# Designing a minibinder against a RusA family endodeoxyribonuclease

The target is a RusA family crossover junction endodeoxyribonuclease from Actinomycetes.

Target sequence: MASVSALPKSITVWVPGRPETQGSTRCFTPQGSRKPVIVHDNRRLEAWRTAVTFVVKHAAHKVRWDTPLDEPVEVVAEFYLQPPKRPRFELPAVKPDLDKLQRAIGDALGNGILKDDSRIVHWDVWKRYGTEPGVKLTLTRLTQKGANE

Starting binder: QEEEDEEEEEEFEEQLRLFMQLLKLLEEVDEEEADELAREIRELYELAEDNPREFYRRAREVLRRYRRR

Computed backbone of the complex, before any changes:
């Protein structure tokens, strides 16, 4: 369509659903049992990460990015949680932990959108209350072509 | 071209809607069912790109299976 500079540098998406944390799995093996009793918060986490990947991959392909990206990127993530009836603060200073929510997004992006989540050189993340749970993600490519030699 | 883009977006939106219903269902099932449902959701994700018709068929079947409870 346009010149090389016409490719969007950023995509923004909304992923509906209750955001899940990575690292919430607890394994508890009763004495005399070969199987853990409480195992699979991982399964809900995997489904959430798959939803994130699905939405972001669609948006990236729509703007014709060559995924997986192998370049520095920035991720802005705004997680929206449903407020309790009587929130103590306007902002959710409660579980789930923001860093664990962030980790799940990084892992999801490393699944086909980025070559590896180590390409993320900057995070800007927020936890907020909202009427619909989800995450608003903006992924920005930071490669500055034309500045090379 | 605009019509093709709109049709593709409508297909994506419907796929996303079904996918989100499956995620909501995952929150409602017990731990044993959650393992199997999560696996089926991952398989559906892989179908969405390559075989949308099969995606719809299986997604609706999975929803029906777990909703009837």
């Amino acid at each position: 369509m346009a010149s090389v500079s016409a490719l969007p540098k950023s995509i923004t998406v909304w992923v509906p659903g209750r955001p899940e944390t990575q690292g919430s799995t607890r394994c508890f093996t009763p004495q005399g049992s070969r199987k853990p009793v409480i195992v699979h918060d991982n399964r809900r986490l995997e489904a959430w990460r798959t939803a994130v990947t699905f939405v972001v991959k669609h948006a990236a392909h729509k703007v014709r990015w060559d995924t997986p990206l192998d370049e520095p990127v920035e991720v802005v993530a705004e997680f929206y949680l449903q407020p309790p009836k009587r929130p103590r603060f306007e902002l959710p200073a409660v579980k789930p932990d923001l860093d664990k929510l962030q980790r799940a997004i990084g892992d999801a992006l490393g699944n086909g959108i980025l070559k590896d989540d180590s390409r993320i050189v900057h995070w800007d993340v927020w936890k907020r209350y909202g009427t619909e749970p989800g995450v608003k993600l903006t992924l920005t490519r930071l490669t500055q072509k034309g500045a090379n030699e | 071209q605009e019509e093709e883009d709109e049709e593709e977006e409508e297909e994506f939106e419907e796929q996303l809607r079904l996918f989100m219903q499956l995620l909501k269902l995952l929150e409602e099932v017990d731990e044993e069912e959650a393992d199997e449902l999560a696996r089926e959701i991952r398989e559906l994700y892989e179908l969405a790109e390559d075989n949308p018709r099969e995606f719809y068929r299986r997604a609706r079947e999975v929803l029906r299976r777990y909703r009837r409870r």

All structures and effects described here are computed predictions of the interface, not measurements.

## Along the target helix

The first candidate, K24R, appears to have no effect on predicted binding. Neither lysine nor arginine makes steady target contact from this site on binder helix 1, and the starting design remains the running best.

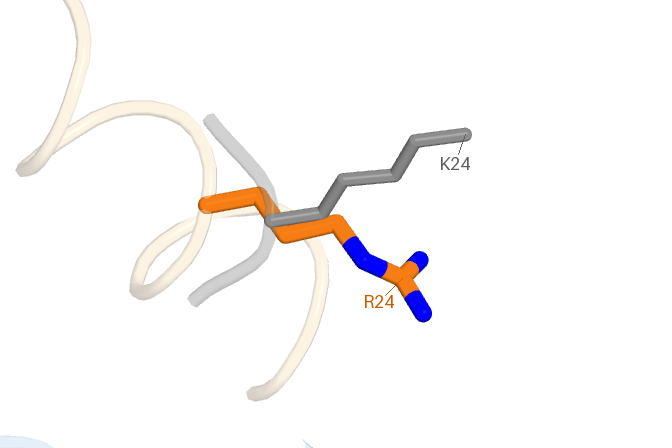
Close-up of K24R, with no target residue near enough to draw; throughout the close-ups, old side chains are gray, new ones orange and target residues blue. Throughout, dashed lines are the polar contacts of just the one model drawn; the description keeps to bonds found in a majority of the models.

Taken together, F12Y, K24R, L26Q and D35G are predicted to favor binding, and all four carry forward. Y12 still rests on target F54 and H58 but leaves V55. Q26 stays against target R44 without the backbone hydrogen bond, and G35 gives up a salt bridge to target R43. Meanwhile, binder Q15 and F19 gain contact with target F54. No single change can take the credit.

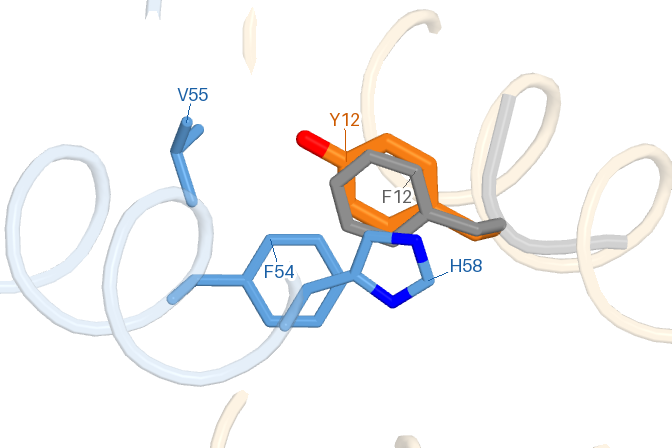
Close-up of F12Y with target F54, V55 and H58.

L16E may render the binder far weaker than the running best in the model. L16 lies against target F54, whereas the glutamate variant finds no reliable placement. Burying a carboxylate beside an aromatic ring probably costs hydration with nothing to repay it.

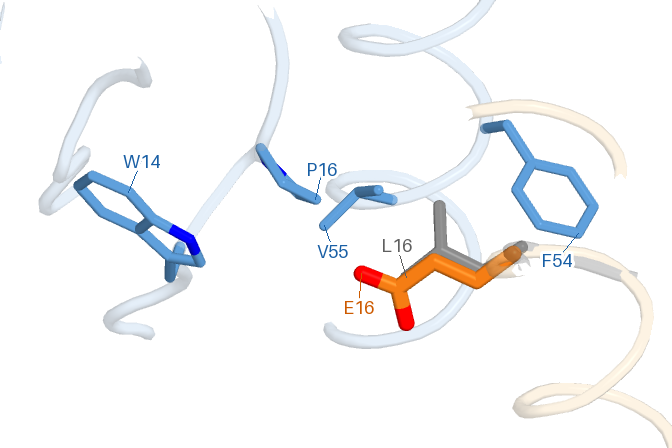
Close-up of L16E, laid onto the earlier pose, with target W14, P16, F54 and V55.

Variant Y45N behaves as a compromised binder in the prediction. From binder helix 2, the tyrosine covers target T50, T53 and F54, while asparagine reaches only T50. The broad ring seems to supply surface that a short amide cannot.

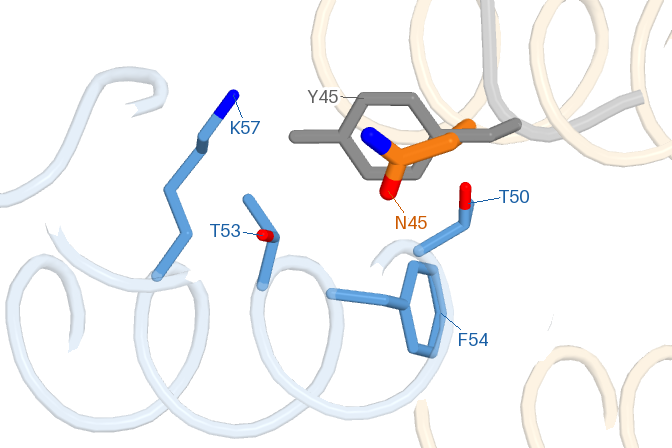
Close-up of Y45N with target T50, T53, F54 and K57.

E9S appears to impair predicted binding. The glutamate on helix 1 hydrogen bonds to target H58, but serine only grazes H58 and K62. It is probably too short to maintain that link in this pose.

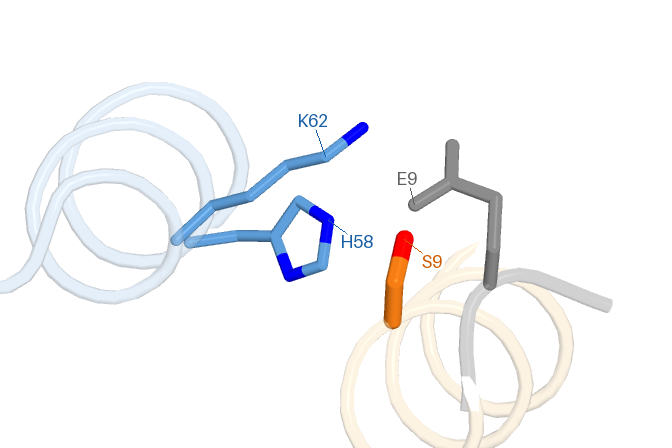
Close-up of E9S with target H58 and K62.

As a set, E9L, M20I, G35M and Y45R are predicted to disfavor binding strongly. No dependable complex emerges. The candidate replaces the hydrogen-bonding E9, the methionine on target P16 and the tyrosine ring at once, so the cause cannot be isolated.

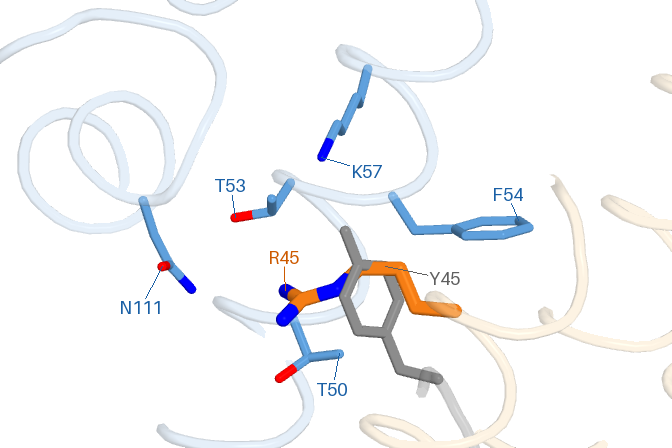
Close-up of Y45R with target T50, T53, F54, K57 and N111.

## The surface around target P16

E27L may make the binder far more potent than the running best, by prediction, and it carries forward. The glutamate forms a salt bridge with target R18, whereas leucine settles against target P16, G17 and P133. The pose shifts: binder Y12 moves from target F54 to H61, L16 gains target H58, F19 gains target A51, and E9 loses its hydrogen bond. Covering the nonpolar proline rings seems to be worth more than the ion pair, although the rearrangement may contribute too.

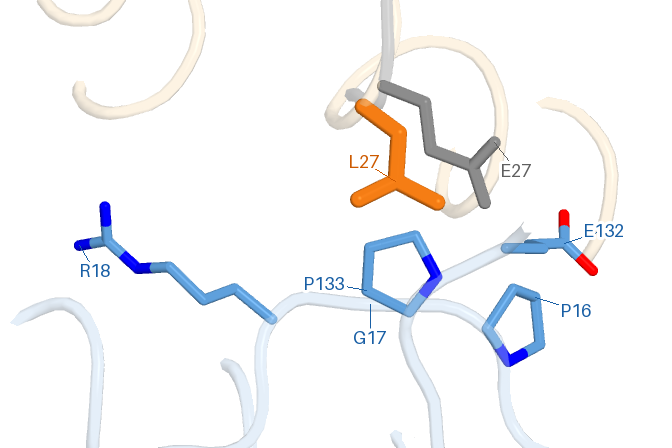
Close-up of E27L, with the old binder laid onto the new pose, showing target P16, G17, R18, E132 and P133.

Variant M20Q behaves as a severely compromised binder in the model. Methionine leans on target P16, while glutamine instead hydrogen bonds to the backbone of target W14. Such a bond largely replaces one with water, and it probably cannot repay the lost nonpolar contact.

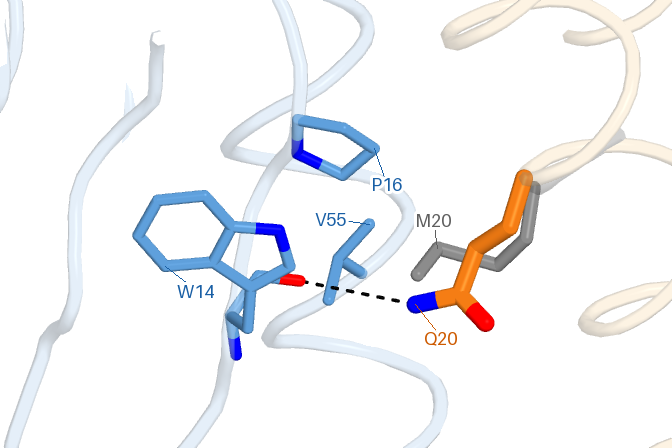
Close-up of M20Q with target W14, P16 and V55.

The combination E8W, E9Y, M20E and E31K appears to impair predicted binding greatly, leaving no trustworthy pose. Binder E8 and E9 have little or no target contact in the running best, so the other changes are likelier causes. M20E brings charge to target P16, and E31K puts a positive group where glutamate pairs with target R18 and R44.

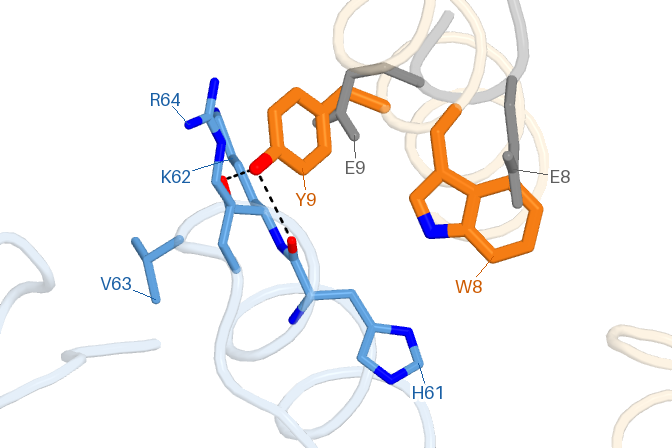
Close-up of E9Y and E8W with target H61, K62, V63 and R64.

Taken on its own, F19Y is predicted to disfavor binding. Both rings sit on target A51 and F54, so these contacts do not explain the result. The added hydroxyl may be poorly accommodated on this nonpolar patch.

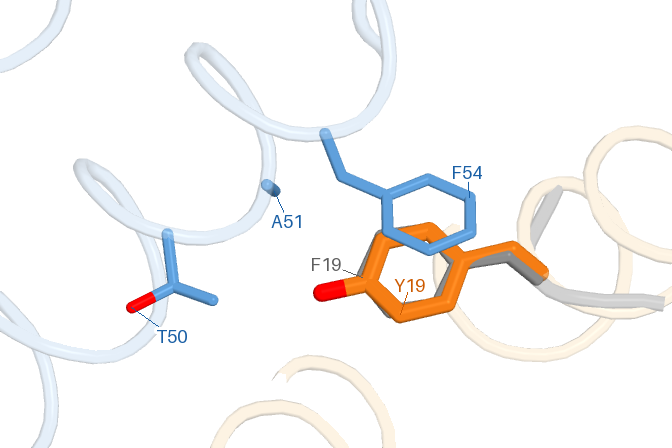
Close-up of F19Y with target T50, A51 and F54.

## Binder helix 2 and the target R43 region

R39V may render the binder more potent in the model, and it joins the running best. The arginine has no steady partner, whereas valine rests against target R43. The gain plausibly comes from this contact and from removing a positive charge near another.

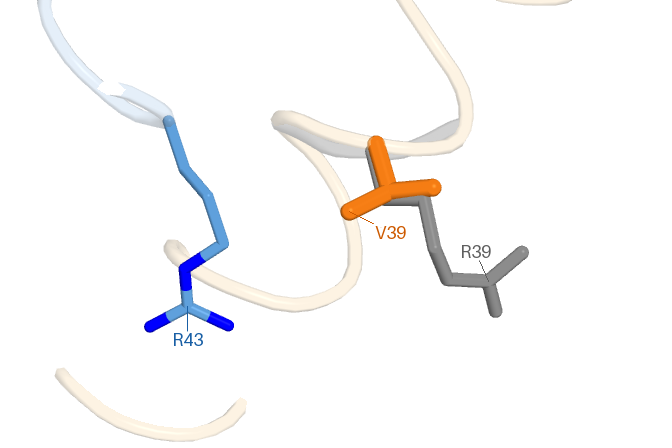
Close-up of R39V with target R43.

The variant with Y12T, F19V, E36Y and R42N behaves as a much poorer binder in the prediction. T12 makes a backbone hydrogen bond with target H58 but misses H61, and V19 keeps target F54 but loses A51. N42 forfeits the salt bridge to target E46, while Y36 finds no steady partner. Shrinking three contacting side chains probably thins the interface, though their separate costs are unknown.

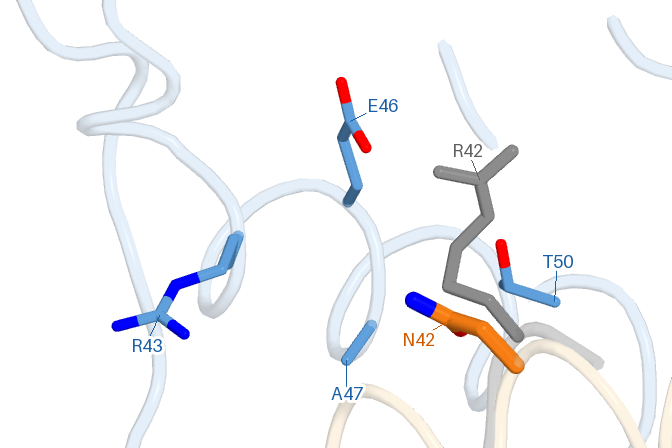
Close-up of R42N with target R43, E46, A47 and T50.

E46R, on binder helix 2, appears to leave predicted binding unchanged and is not kept. Neither side chain steadily touches the target, which probably explains why a charge reversal is tolerated.

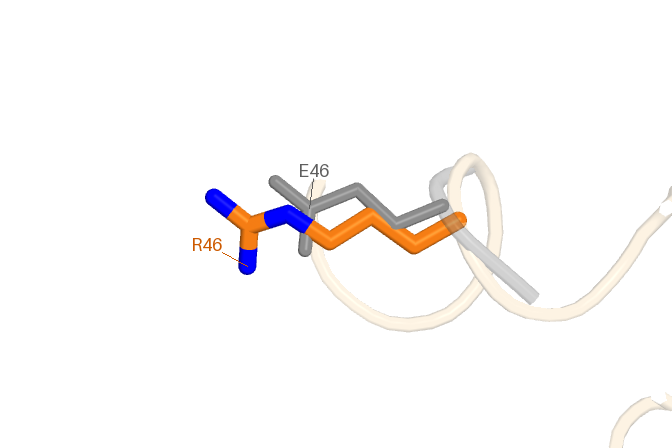
Close-up of binder E46R, with no target residue near enough to draw.

## The contact faces of both binder helices

Together, Y12I, F19H, L23E and I41M are predicted to disfavor binding heavily. The model cannot place this candidate with confidence. All four positions touch the target in the running best. Charge at binder position 23, against target P16 and A51, is one suspect, and a more polar ring at 19 is another.

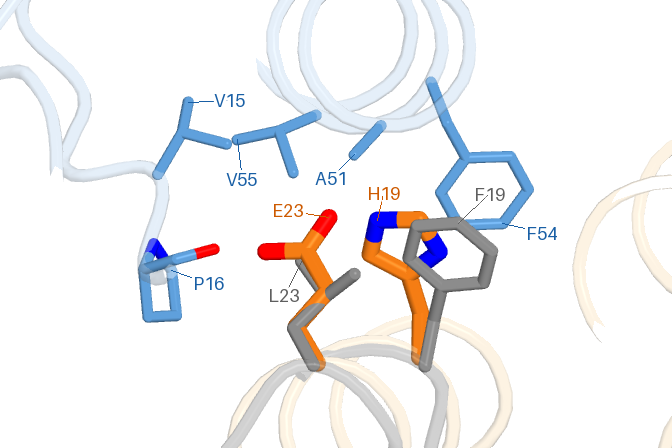
Close-up of L23E and F19H, laid onto the earlier pose, with target V15, P16, A51, F54 and V55.

L23H may leave the binder far less potent than the running best, by prediction. Histidine retains target A51 but trades leucine's packing on P16 for a hydrogen bond to its backbone. Binder L27 also loses target P133, and the salt bridges from binder R24 to target E132 and binder E31 to target R18 disappear. A rigid, polar ring here seems to unsettle the neighboring contacts.

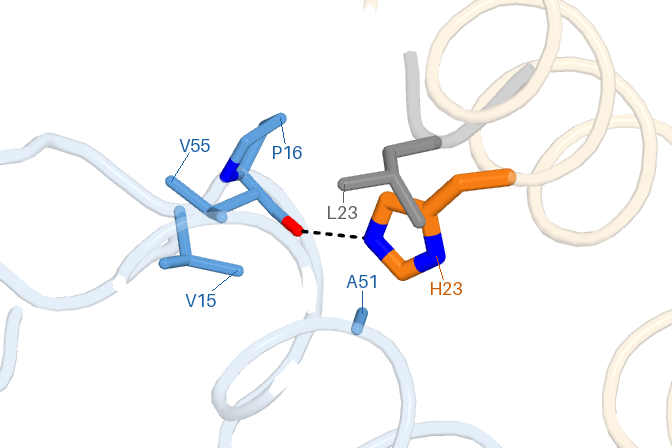
Close-up of L23H with target V15, P16, A51 and V55.

The variant with E13K, Q26L, V39R and I41F behaves as a badly compromised binder in the model, with no reliable pose. E13K reverses a charge paired with target K62, V39R undoes an earlier gain, and I41F may crowd target A47. Q26 only brushes target R44. The damage cannot be assigned to one change.

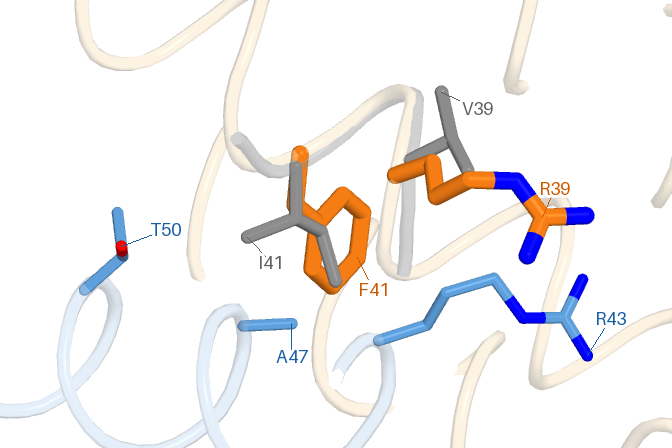
Close-up of I41F and V39R, laid onto the earlier pose, with target R43, A47 and T50.

M20R, L23T, I41V and R42Y together appear to impair predicted binding greatly. R20 still touches target P16, but T23 leaves target P16 and A51 for G17, and V41 loses target A47. Y42 stays against target E46 and A47 without the salt bridge. The pose shifts, and binder L16 comes off target F54 and V55. Binder E9 gains polar links to target H58 and K62, which apparently cannot offset the losses.

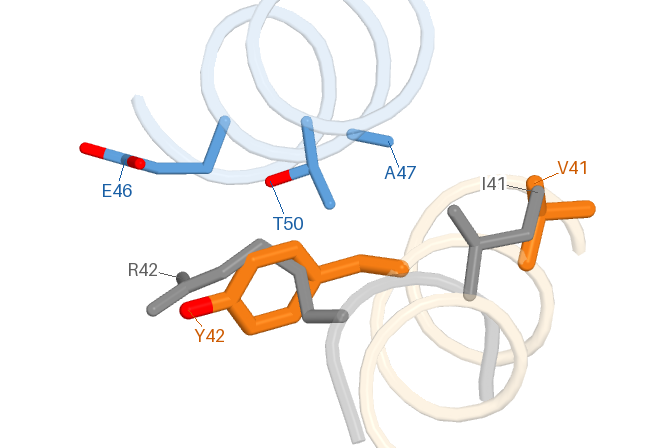
Close-up of R42Y and I41V with target E46, A47 and T50.

As a group, Y12R, E13R, L23I and Y45E are predicted to disfavor binding strongly, and no credible complex forms. Two arginines arrive near target H61 and K62, where repulsion is plausible. Y45E removes the tyrosine that covers target T50, T53 and F54 and hydrogen bonds to K57. The effect of branching at binder position 23 cannot be separated from these.

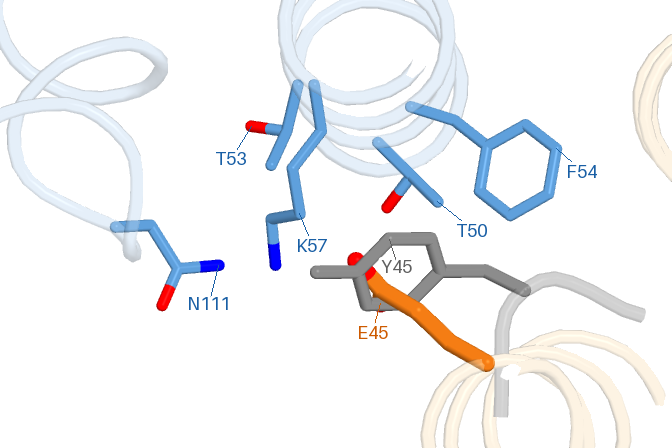
Close-up of Y45E with target T50, T53, F54, K57 and N111.

## What the target wants from a binder

The overall best is the R39V candidate, carrying F12Y, K24R, L26Q, E27L, D35G and R39V. Its modelled interface is confident, and it is predicted to bind far better than the start.

Final binder: QEEEDEEEEEEYEEQLRLFMQLLRLQLEVDEEEAGELAVEIRELYELAEDNPREFYRRAREVLRRYRRR

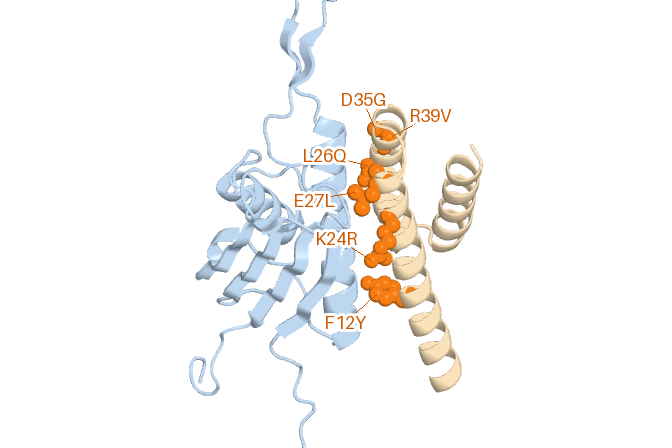
The whole final complex, with the target pale blue, the binder pale orange and side chains that differ from the start as orange spheres.

The predictions favor a continuous nonpolar face on binder helix 1. L16 and F19 cover the target helix around A51, F54 and V55, while M20, L23 and L27 cover target P16 and the loops beside it. On helix 2, they favor a broad aromatic ring at 45, against target T50, T53 and F54, and valine over arginine at 39, beside target R43.

Other features have support only from the final structure and combined changes. Binder Y12 lies on target H58 and H61, and I41 on target A47. Complementary charges line the rim: binder E13 with target K62, R24 with target E132, E31 with target R18 and R44, and R42 with target E46.

The predictions argue against charged or polar replacements at binder positions 16, 20 and 23, even when they offer a hydrogen bond, and against adding a hydroxyl at 19 or shrinking 45. A salt bridge need not be preserved at all costs: at position 27, this target is predicted to prefer leucine.